A helical minibinder against a CdiI domain

The starting design was a 76-residue minibinder that laid its second and third helices against strands and loops of its target, the CdiI C-terminal domain-containing protein from Terriglobus albidus.

Target sequence: MPFSISFRDEPDVIDEELRLAHGDLVIGTFHEELYANLFELSRADYEALWKLALETVLSGQKAALIVYYVSPEQSSNMEWWPMYPDGDIVYFQNQMPWHDRFPEPFSLDAPFALLHNRRTISEDTGDAISEWVVHRSAIEAFLSTFPASPSRPGEAS

Starting binder: MEEELEEILDDLKDLEVEVKDKGNTKLAPKVKELILEVKVFLVYLELKGSLNKEQEKFLSKILKKVVEAYESFKNK

In silico complex, binder last:
């Protein structure tokens, strides 16, 4: 089962002040398009956070792929895909946490500090929480070929 | 749902003008953020054709915040 996360080599999606990077998340047979906010984080900033998250989950610790970020001063939107390691498998979930519901302000210096432990039942609805699963080897394979920012040359070019 | 969000966006833009005209420095940034949030969900619907489950939940909260912004403006 494959894993990947990447931005497309496309111009930013622009709607007045809104500027978004278009990308893709693949978790096995599951695919979702991403539209990451570029107000505060560049494509490279998101990619660095993704690399950190994937390395963290392979170390046996929970982490999350941040796919949409606006700072706590703007008070609202963040979307991430938590990853919960369990032996050789990794459970993915999707969350849109509210900045005002965190017990302390979210910080990019410790991006996974506010990530709660894995839950399998929604506290709000009582429904099962949707999960997607890959073997850790899929994440290892992706990291070994993790591309440099394809929309910009690396330092050697 | 796209059409309903487009109407809400237009209404929010009108509200932003009125809020700024009244000099409400606390409400104006909240209305501006709601405008941007609604625009993002319109992008999701336009380009993906649907919202994922978490995006649907968050949209419901955004719509509540829209109502609250209108109520806050009317009470001042």

Helix 2 ran across the target's Leu18, Leu20, Tyr35 and Tyr68, with lysines reaching nearby glutamates. A short loop led into helix 3, which rested on the target's stretch from Asn94 to Trp98. All structures and effects on binding described here were computed, not measured.

The first variant was Val40→Leu/Gln55→Tyr/Phe58→Trp. Val40, in helix 2, had touched the target's Leu18 and Tyr68. In helix 3, Gln55 had hydrogen-bonded to target Glu79, and Phe58 had rested on target Asn77, Met96 and Trp98. This binder was predicted to bind less avidly than the start. No reliable pose emerged, but three larger side chains may have crowded the interface.

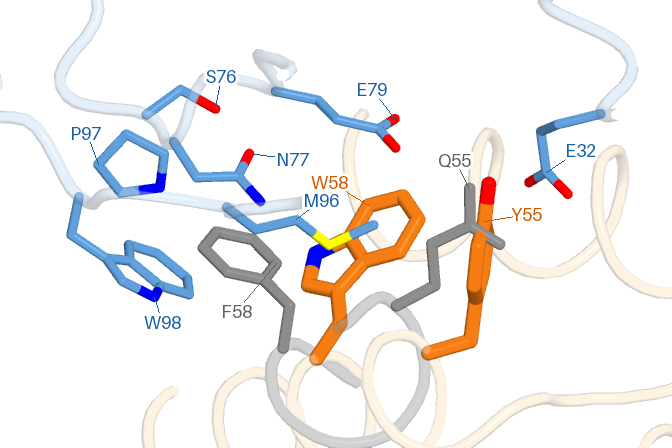
Phe58→Trp and Gln55→Tyr near target Glu79, Met96 and Trp98, with old side chains gray, new ones orange and target residues blue. Throughout, dashed lines are the polar contacts of just the one model drawn; the description keeps to bonds found in a majority of the models.

Lys48→Ala changed a helix 2 residue that had formed a salt bridge with target Glu32 and leaned on target Glu33 and Tyr35. Predicted affinity fell far below that of the start, and the binder's placement became uncertain. Alanine lacks both the charge and the long carbon chain, and either loss could have mattered.

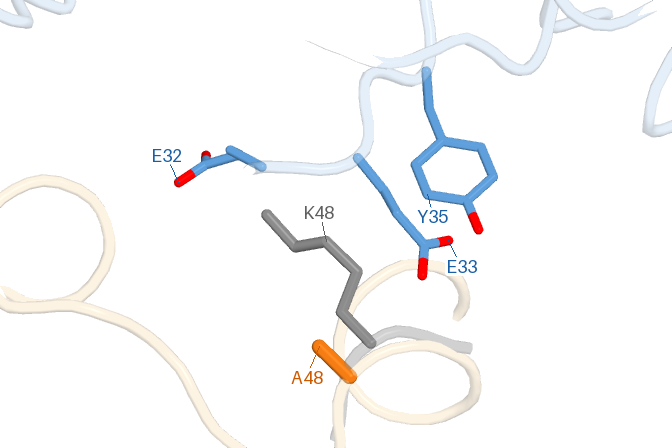
Lys48→Ala, overlaid on the earlier pose, with target Glu32, Glu33 and Tyr35.

Next came Glu33→Tyr/Gln55→Ala/Lys61→Ser. The binder's Glu33, in helix 2, had touched target Gln74 and hydrogen-bonded to Ser76. Gln55 had bonded to target Glu79, and Lys61, in helix 3, had lain against target Trp98. The combination appeared, in the prediction, to compromise binding severely. It gave no dependable pose, though shortening two helix 3 side chains plausibly removed useful contact.

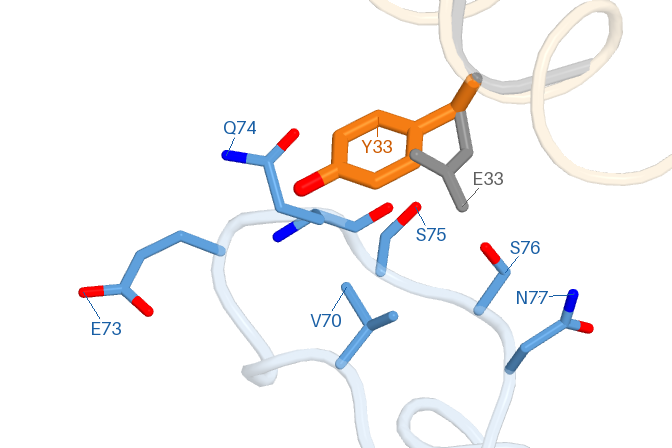
Glu33→Tyr, overlaid on the earlier pose, beside target Gln74, Ser75 and Ser76.

Glu33→Asp/Val40→Pro/Glu54→His altered the same contact with target Ser76, the valine over target Leu18 and Tyr68, and a helix 3 glutamate resting on target Asn94 and Gln95. Once these were introduced, the modelled interaction weakened greatly, and no clear arrangement remained. Proline lacks the backbone NH that a helix needs, making it a suspect, although it was not tested alone.

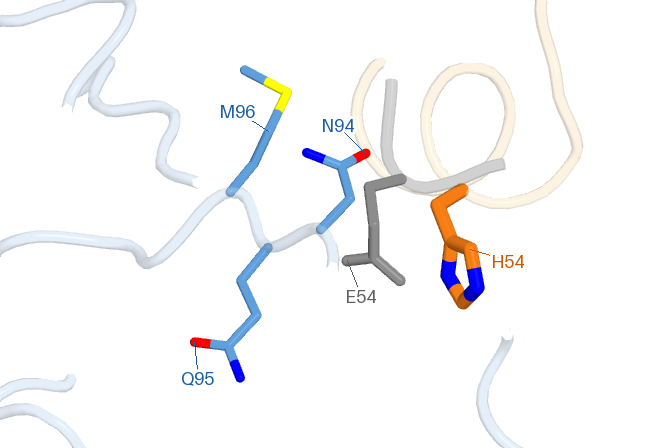
Glu54→His, overlaid on the earlier pose, with target Asn94, Gln95 and Met96.

Tyr44→His/Asn52→Thr replaced a helix 2 ring that sat on target Tyr35 and a loop residue that hydrogen-bonded to target Glu32, Glu79 and Asn94. In this variant, the binder's predicted hold was much weaker, and its position was unresolved. Threonine may have been unable to reproduce the asparagine's bonds, while histidine offered a smaller, more polar ring.

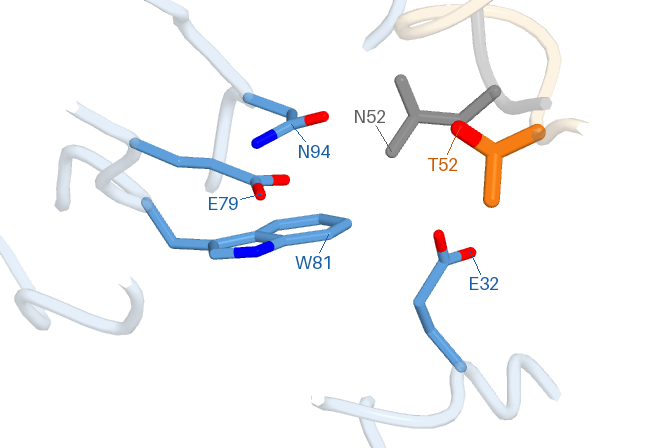
Asn52→Thr among target Glu32, Glu79 and Asn94.

In Glu37→Tyr/Tyr44→Leu/Lys65→Pro, the outgoing Glu37 of helix 2 had hydrogen-bonded to target Ser76, Tyr44 had met target Tyr35, and Lys65 of helix 3 had lacked a steady partner. The computed effect on binding was detrimental. Without a trustworthy pose, added bulk, a lost ring and a helix-breaking proline all remained possible causes.

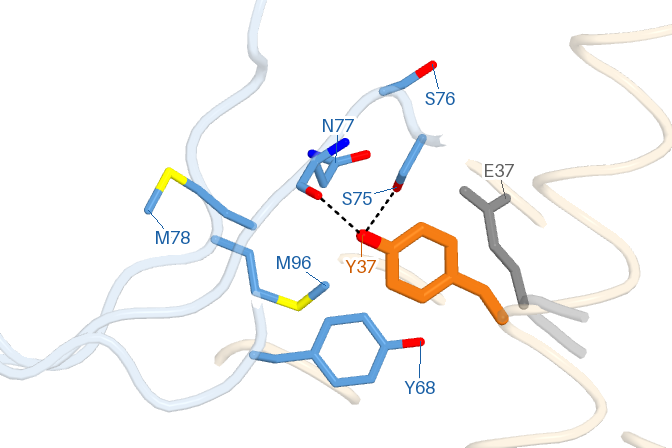
Glu37→Tyr near target Ser75, Ser76 and Asn77.

Glu54→Asn/Gln55→Met/Lys61→Met concentrated on helix 3, where the original residues had contacted target Asn94 and Gln95, Glu79 and Met96, and Trp98, respectively. This binder was expected to bind far less avidly than the start, and it could not be placed with confidence. Methionine cannot donate glutamine's hydrogen bond to target Glu79, which may have been part of the cost.

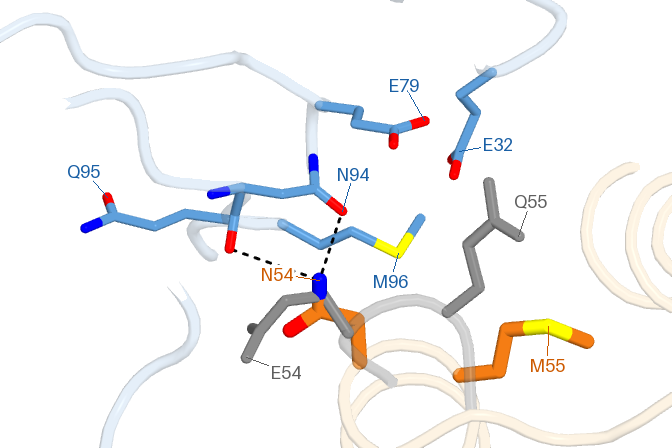
Glu54→Asn and Gln55→Met with target Glu79, Asn94, Gln95 and Met96.

Glu33→Thr/Glu54→Lys/Lys61→Arg changed the binder's contacts with target Gln74 and Ser76, Asn94 and Gln95, and Trp98. Predicted affinity was sharply lowered. The variant added positive charge against an acidic target, so overall charge attraction was apparently not enough, but there were no dependable contacts to explain the loss.

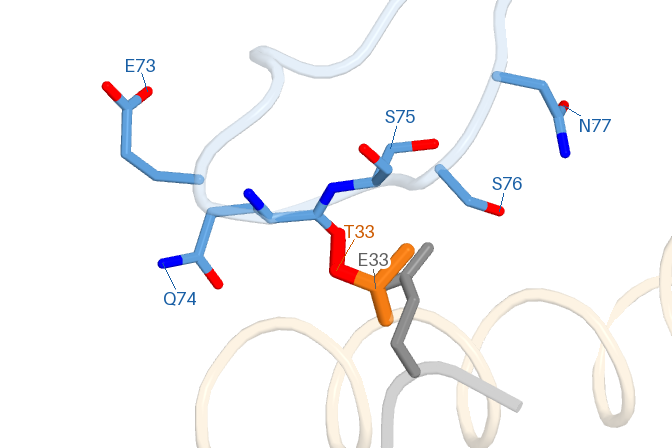
Glu33→Thr beside target Gln74, Ser75 and Ser76.

Tyr44→Ile/Lys48→Pro/Lys61→Glu replaced two residues touching target Tyr35, one also paired with target Glu32, along with the lysine on target Trp98. Modelled binding appeared badly compromised, with no settled pose. Proline may have distorted helix 2, and exchanging lysines for proline and glutamate probably suited this acidic surface poorly.

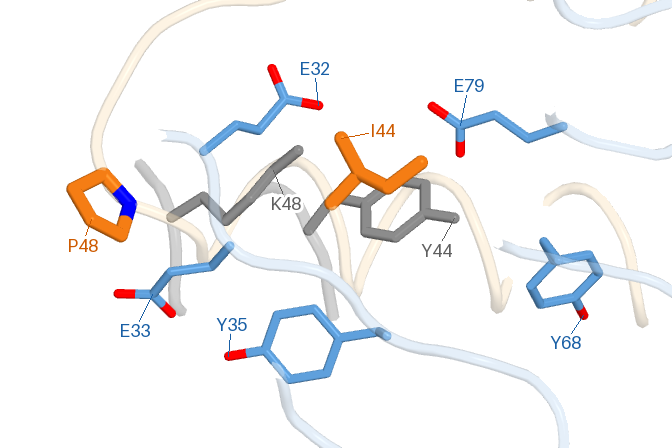
Lys48→Pro and Tyr44→Ile near target Glu32, Tyr35 and Tyr68.

Phe58→Trp/Lys65→His changed the ring lying on target Asn77, Met96 and Trp98, and the lysine that had no regular contact. With these mutations, the predicted interaction weakened. The binder's Trp58 touched target Met96, Pro97 and Trp98, and His65 also reached Trp98, but the pose shifted. Helix 2 gained some contacts, including a hydrogen bond from Tyr44 to target Glu79. However, Val40 left target Leu18 and Tyr68, and Lys39 lost its salt bridge to target Glu17. Accommodating the new rings may have pulled helix 2 out of its seat.

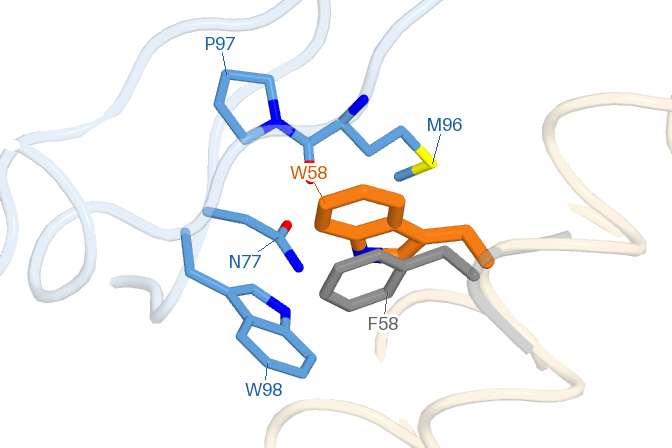
Phe58→Trp with target Asn77, Met96, Pro97 and Trp98, the old binder overlaid on the new pose.

Lys39→His/Lys48→His/Phe58→Ala exchanged the helix 2 lysines paired with target Glu16, Glu17 and Glu32, and the ring on target Met96 and Trp98. The binder's computed hold was far weaker, and its placement was unreliable. Histidine is shorter than lysine and mostly uncharged, so the salt bridges probably suffered, while alanine would have left a gap.

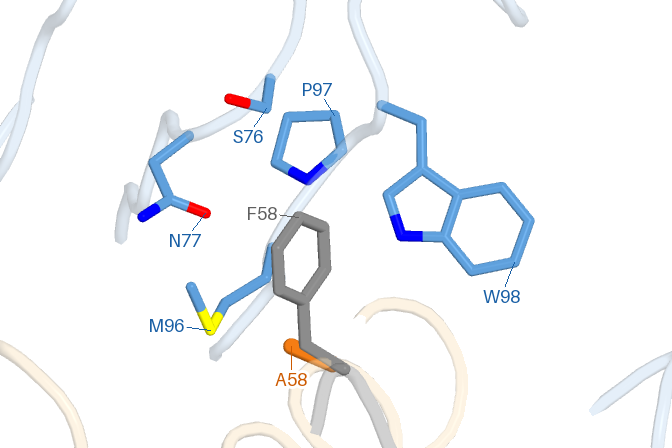
Phe58→Ala, overlaid on the earlier pose, with target Asn77, Met96 and Trp98.

Leu47→Ile swapped a helix 2 residue resting on target Tyr35 for its isomer. The predicted effect was strongly detrimental, and no convincing pose remained. Isoleucine branches closer to the backbone, so this site may have depended on shape as well as hydrophobicity.

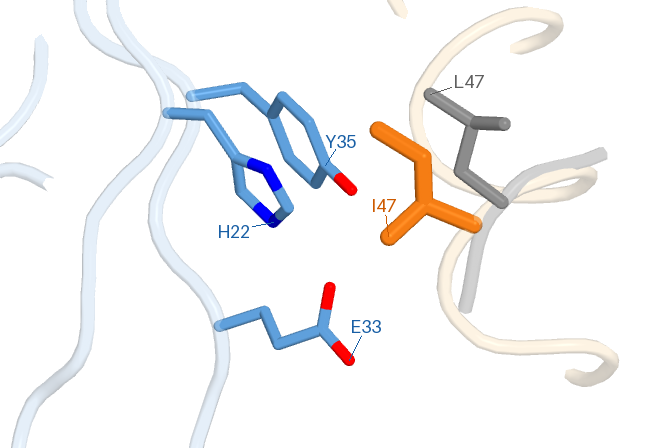
Leu47→Ile, overlaid on the earlier pose, near target His22, Glu33 and Tyr35.

Glu54→Leu changed only the residue lying against target Asn94 and Gln95. This binder was predicted to bind much less avidly than the start, which was still the best design so far. Its contacts could not be established, but a greasy side chain was plausibly a poor neighbor for those polar amides.

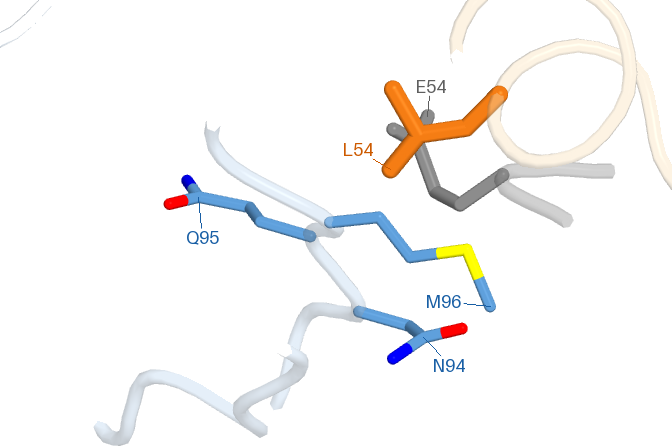
Glu54→Leu with target Asn94, Gln95 and Met96.

Phe58→Gln put an amide in place of the ring that touched target Asn77, Met96 and Trp98. Predicted affinity rose relative to the start. Glutamine kept all those neighbors and added hydrogen bonds to Trp98 and the backbone of Met96. Elsewhere, the binder's Lys39 gained contact with target Leu18, and its Glu37 lost a bond to target Ser76. The site apparently rewarded a side chain that could both fill the space and satisfy polar groups. This became the best design so far, and Gln58 was carried forward.

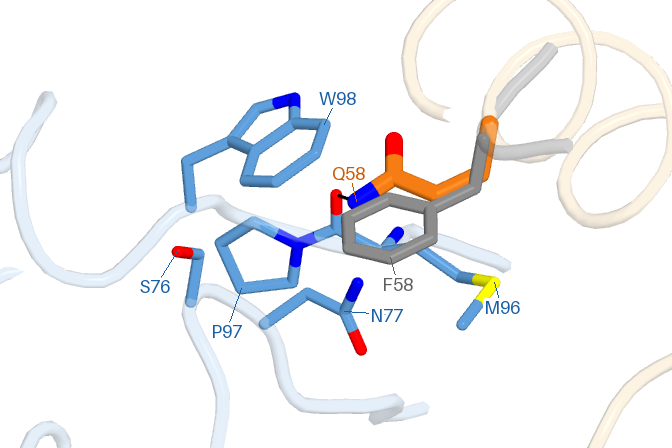
Phe58→Gln among target Asn77, Met96 and Trp98.

Gln58→Glu changed the amide that now hydrogen-bonded to target Met96 and Trp98. Modelled binding appeared severely compromised relative to the glutamine design, and the pose became uncertain. Glutamate has nearly the same shape, but it cannot donate a hydrogen bond to a backbone carbonyl, and its charge was probably costly to bury.

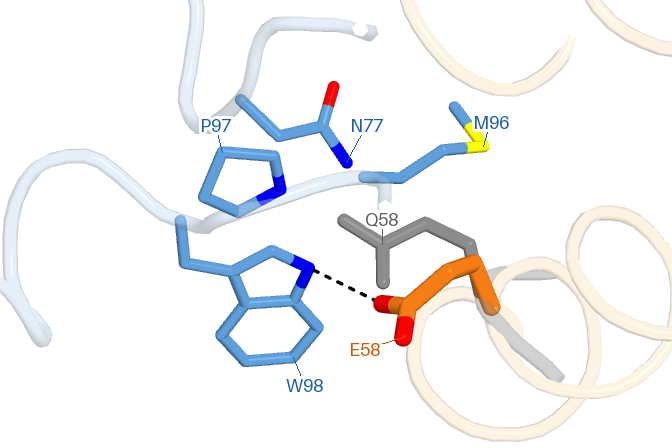
Gln58→Glu with target Asn77, Met96 and Trp98.

Gln58→Leu replaced the same hydrogen-bonding residue with a nonpolar one of similar size. The computed interaction weakened greatly, again without a credible pose. Leucine offered neither glutamine's hydrogen bonds nor phenylalanine's broad, flat face, which may explain why it served poorly here.

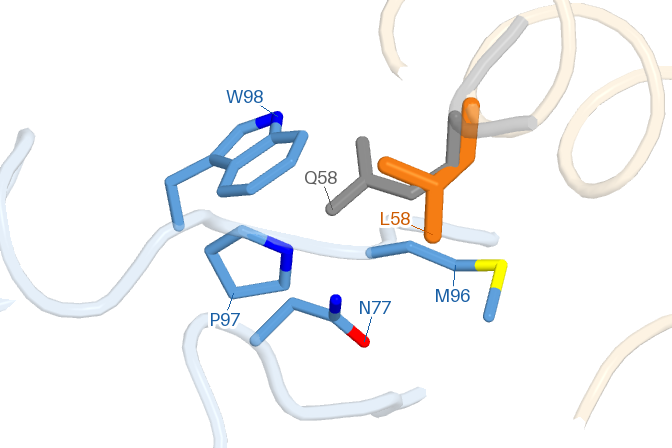
Gln58→Leu with target Asn77, Met96 and Trp98.

Leu36→Tyr/Glu37→Asp/Val43→Leu altered helix 2 of the Gln58 design. There, Leu36 had touched target Gln74, Glu37 had hydrogen-bonded to target Ser75 and the Ser76 backbone, and Val43 had touched target Leu20. In this variant, the predicted hold was stronger. Tyr36 spanned target Leu18, Gln74 and Ser75 and hydrogen-bonded to Asn37. Asp37 bonded to target Ser75 and Asn77, and Leu43 covered target Asp15, Leu18 and Leu20.

The binder's Tyr44 also gained a bond to the backbone of target Tyr35. Broader coverage around target Leu18 probably helped outweigh the costs, which included a lost salt bridge between binder Lys13 and target Glu16, and binder Glu46 nearing the like-charged target Asp15. No single mutation could be credited, and all three were kept.

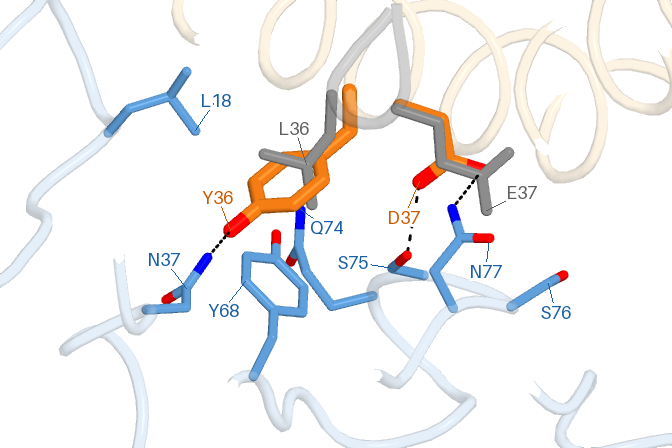
Leu36→Tyr and Glu37→Asp near target Leu18, Asn37, Gln74, Ser75 and Asn77.

Tyr44→Phe/Lys65→Arg was made on that design, in which Tyr44 lay against target Tyr35 and Tyr68 and bonded to the Tyr35 backbone, while Lys65 now touched target Trp98. The predicted effect was favorable. Phe44 retained both aromatic neighbors without the hydrogen bond, and Arg65 stayed on Trp98 while adding a salt bridge to target Asp100. That bridge was a plausible source of the gain, though the mutations were not separated. Both were kept.

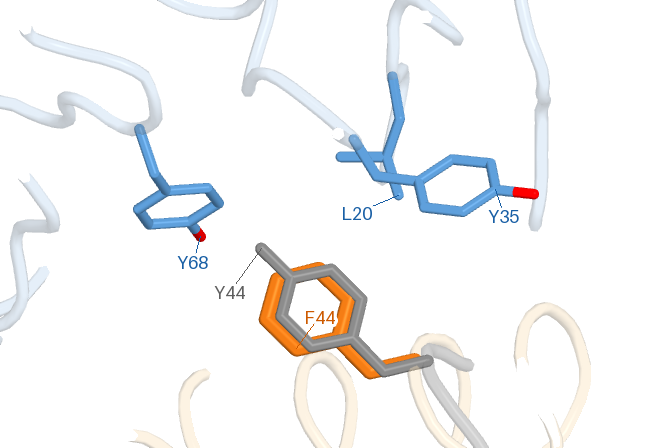
Tyr44→Phe with target Leu20, Tyr35 and Tyr68.

The best design overall therefore carried Leu36→Tyr/Glu37→Asp/Val43→Leu/Tyr44→Phe/Phe58→Gln/Lys65→Arg. It was predicted to bind far better than the start, with a confidently modelled interface.

Final binder: MEEELEEILDDLKDLEVEVKDKGNTKLAPKVKELIYDVKVFLLFLELKGSLNKEQEKQLSKILKRVVEAYESFKNK

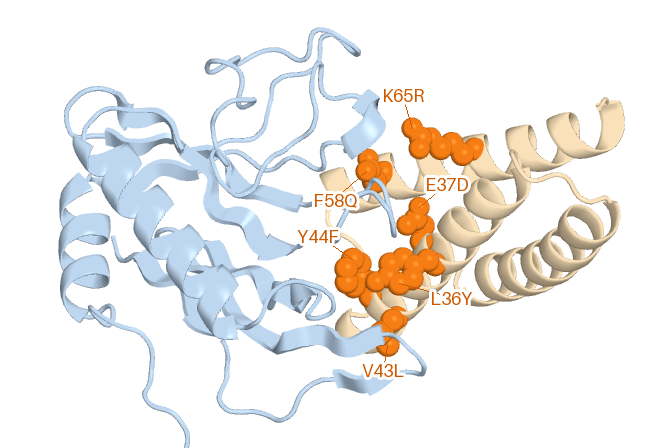
The final complex, with the target pale blue, the binder pale orange and side chains that differ from the start shown as orange spheres.

Against this target, the predictions favored a helix 2 that covered the target's Leu18, Leu20, Tyr35 and Tyr68 with well-fitted side chains: tyrosine at binder position 36, valine at 40, leucine at 43 and 47, and an aromatic ring at 44. Around that patch, they favored lysines at 39 and 48, the former pairing with target Glu16 and Glu17 and the latter ending up against target Tyr35, and a short acid at 37 bonding to target Ser75 and Asn77.

Along the binder's loop and helix 3, the predictions favored polar residues: Asn52 and Gln55 bonding to target Glu79, Glu54 beside target Asn94 and Gln95, and a neutral glutamine at 58, which in the final model bonded to target Asn77 and Trp98. Long, basic side chains at 61 and 65 lay against target Trp98, with arginine at 65 reaching target Asp100.

The clearest things to avoid, each predicted to be costly on its own, were isoleucine at 47, alanine at 48, leucine at 54, and glutamate or leucine at 58. Helical prolines and tryptophan at 58 also fared poorly, but only alongside other mutations, so those warnings were less certain.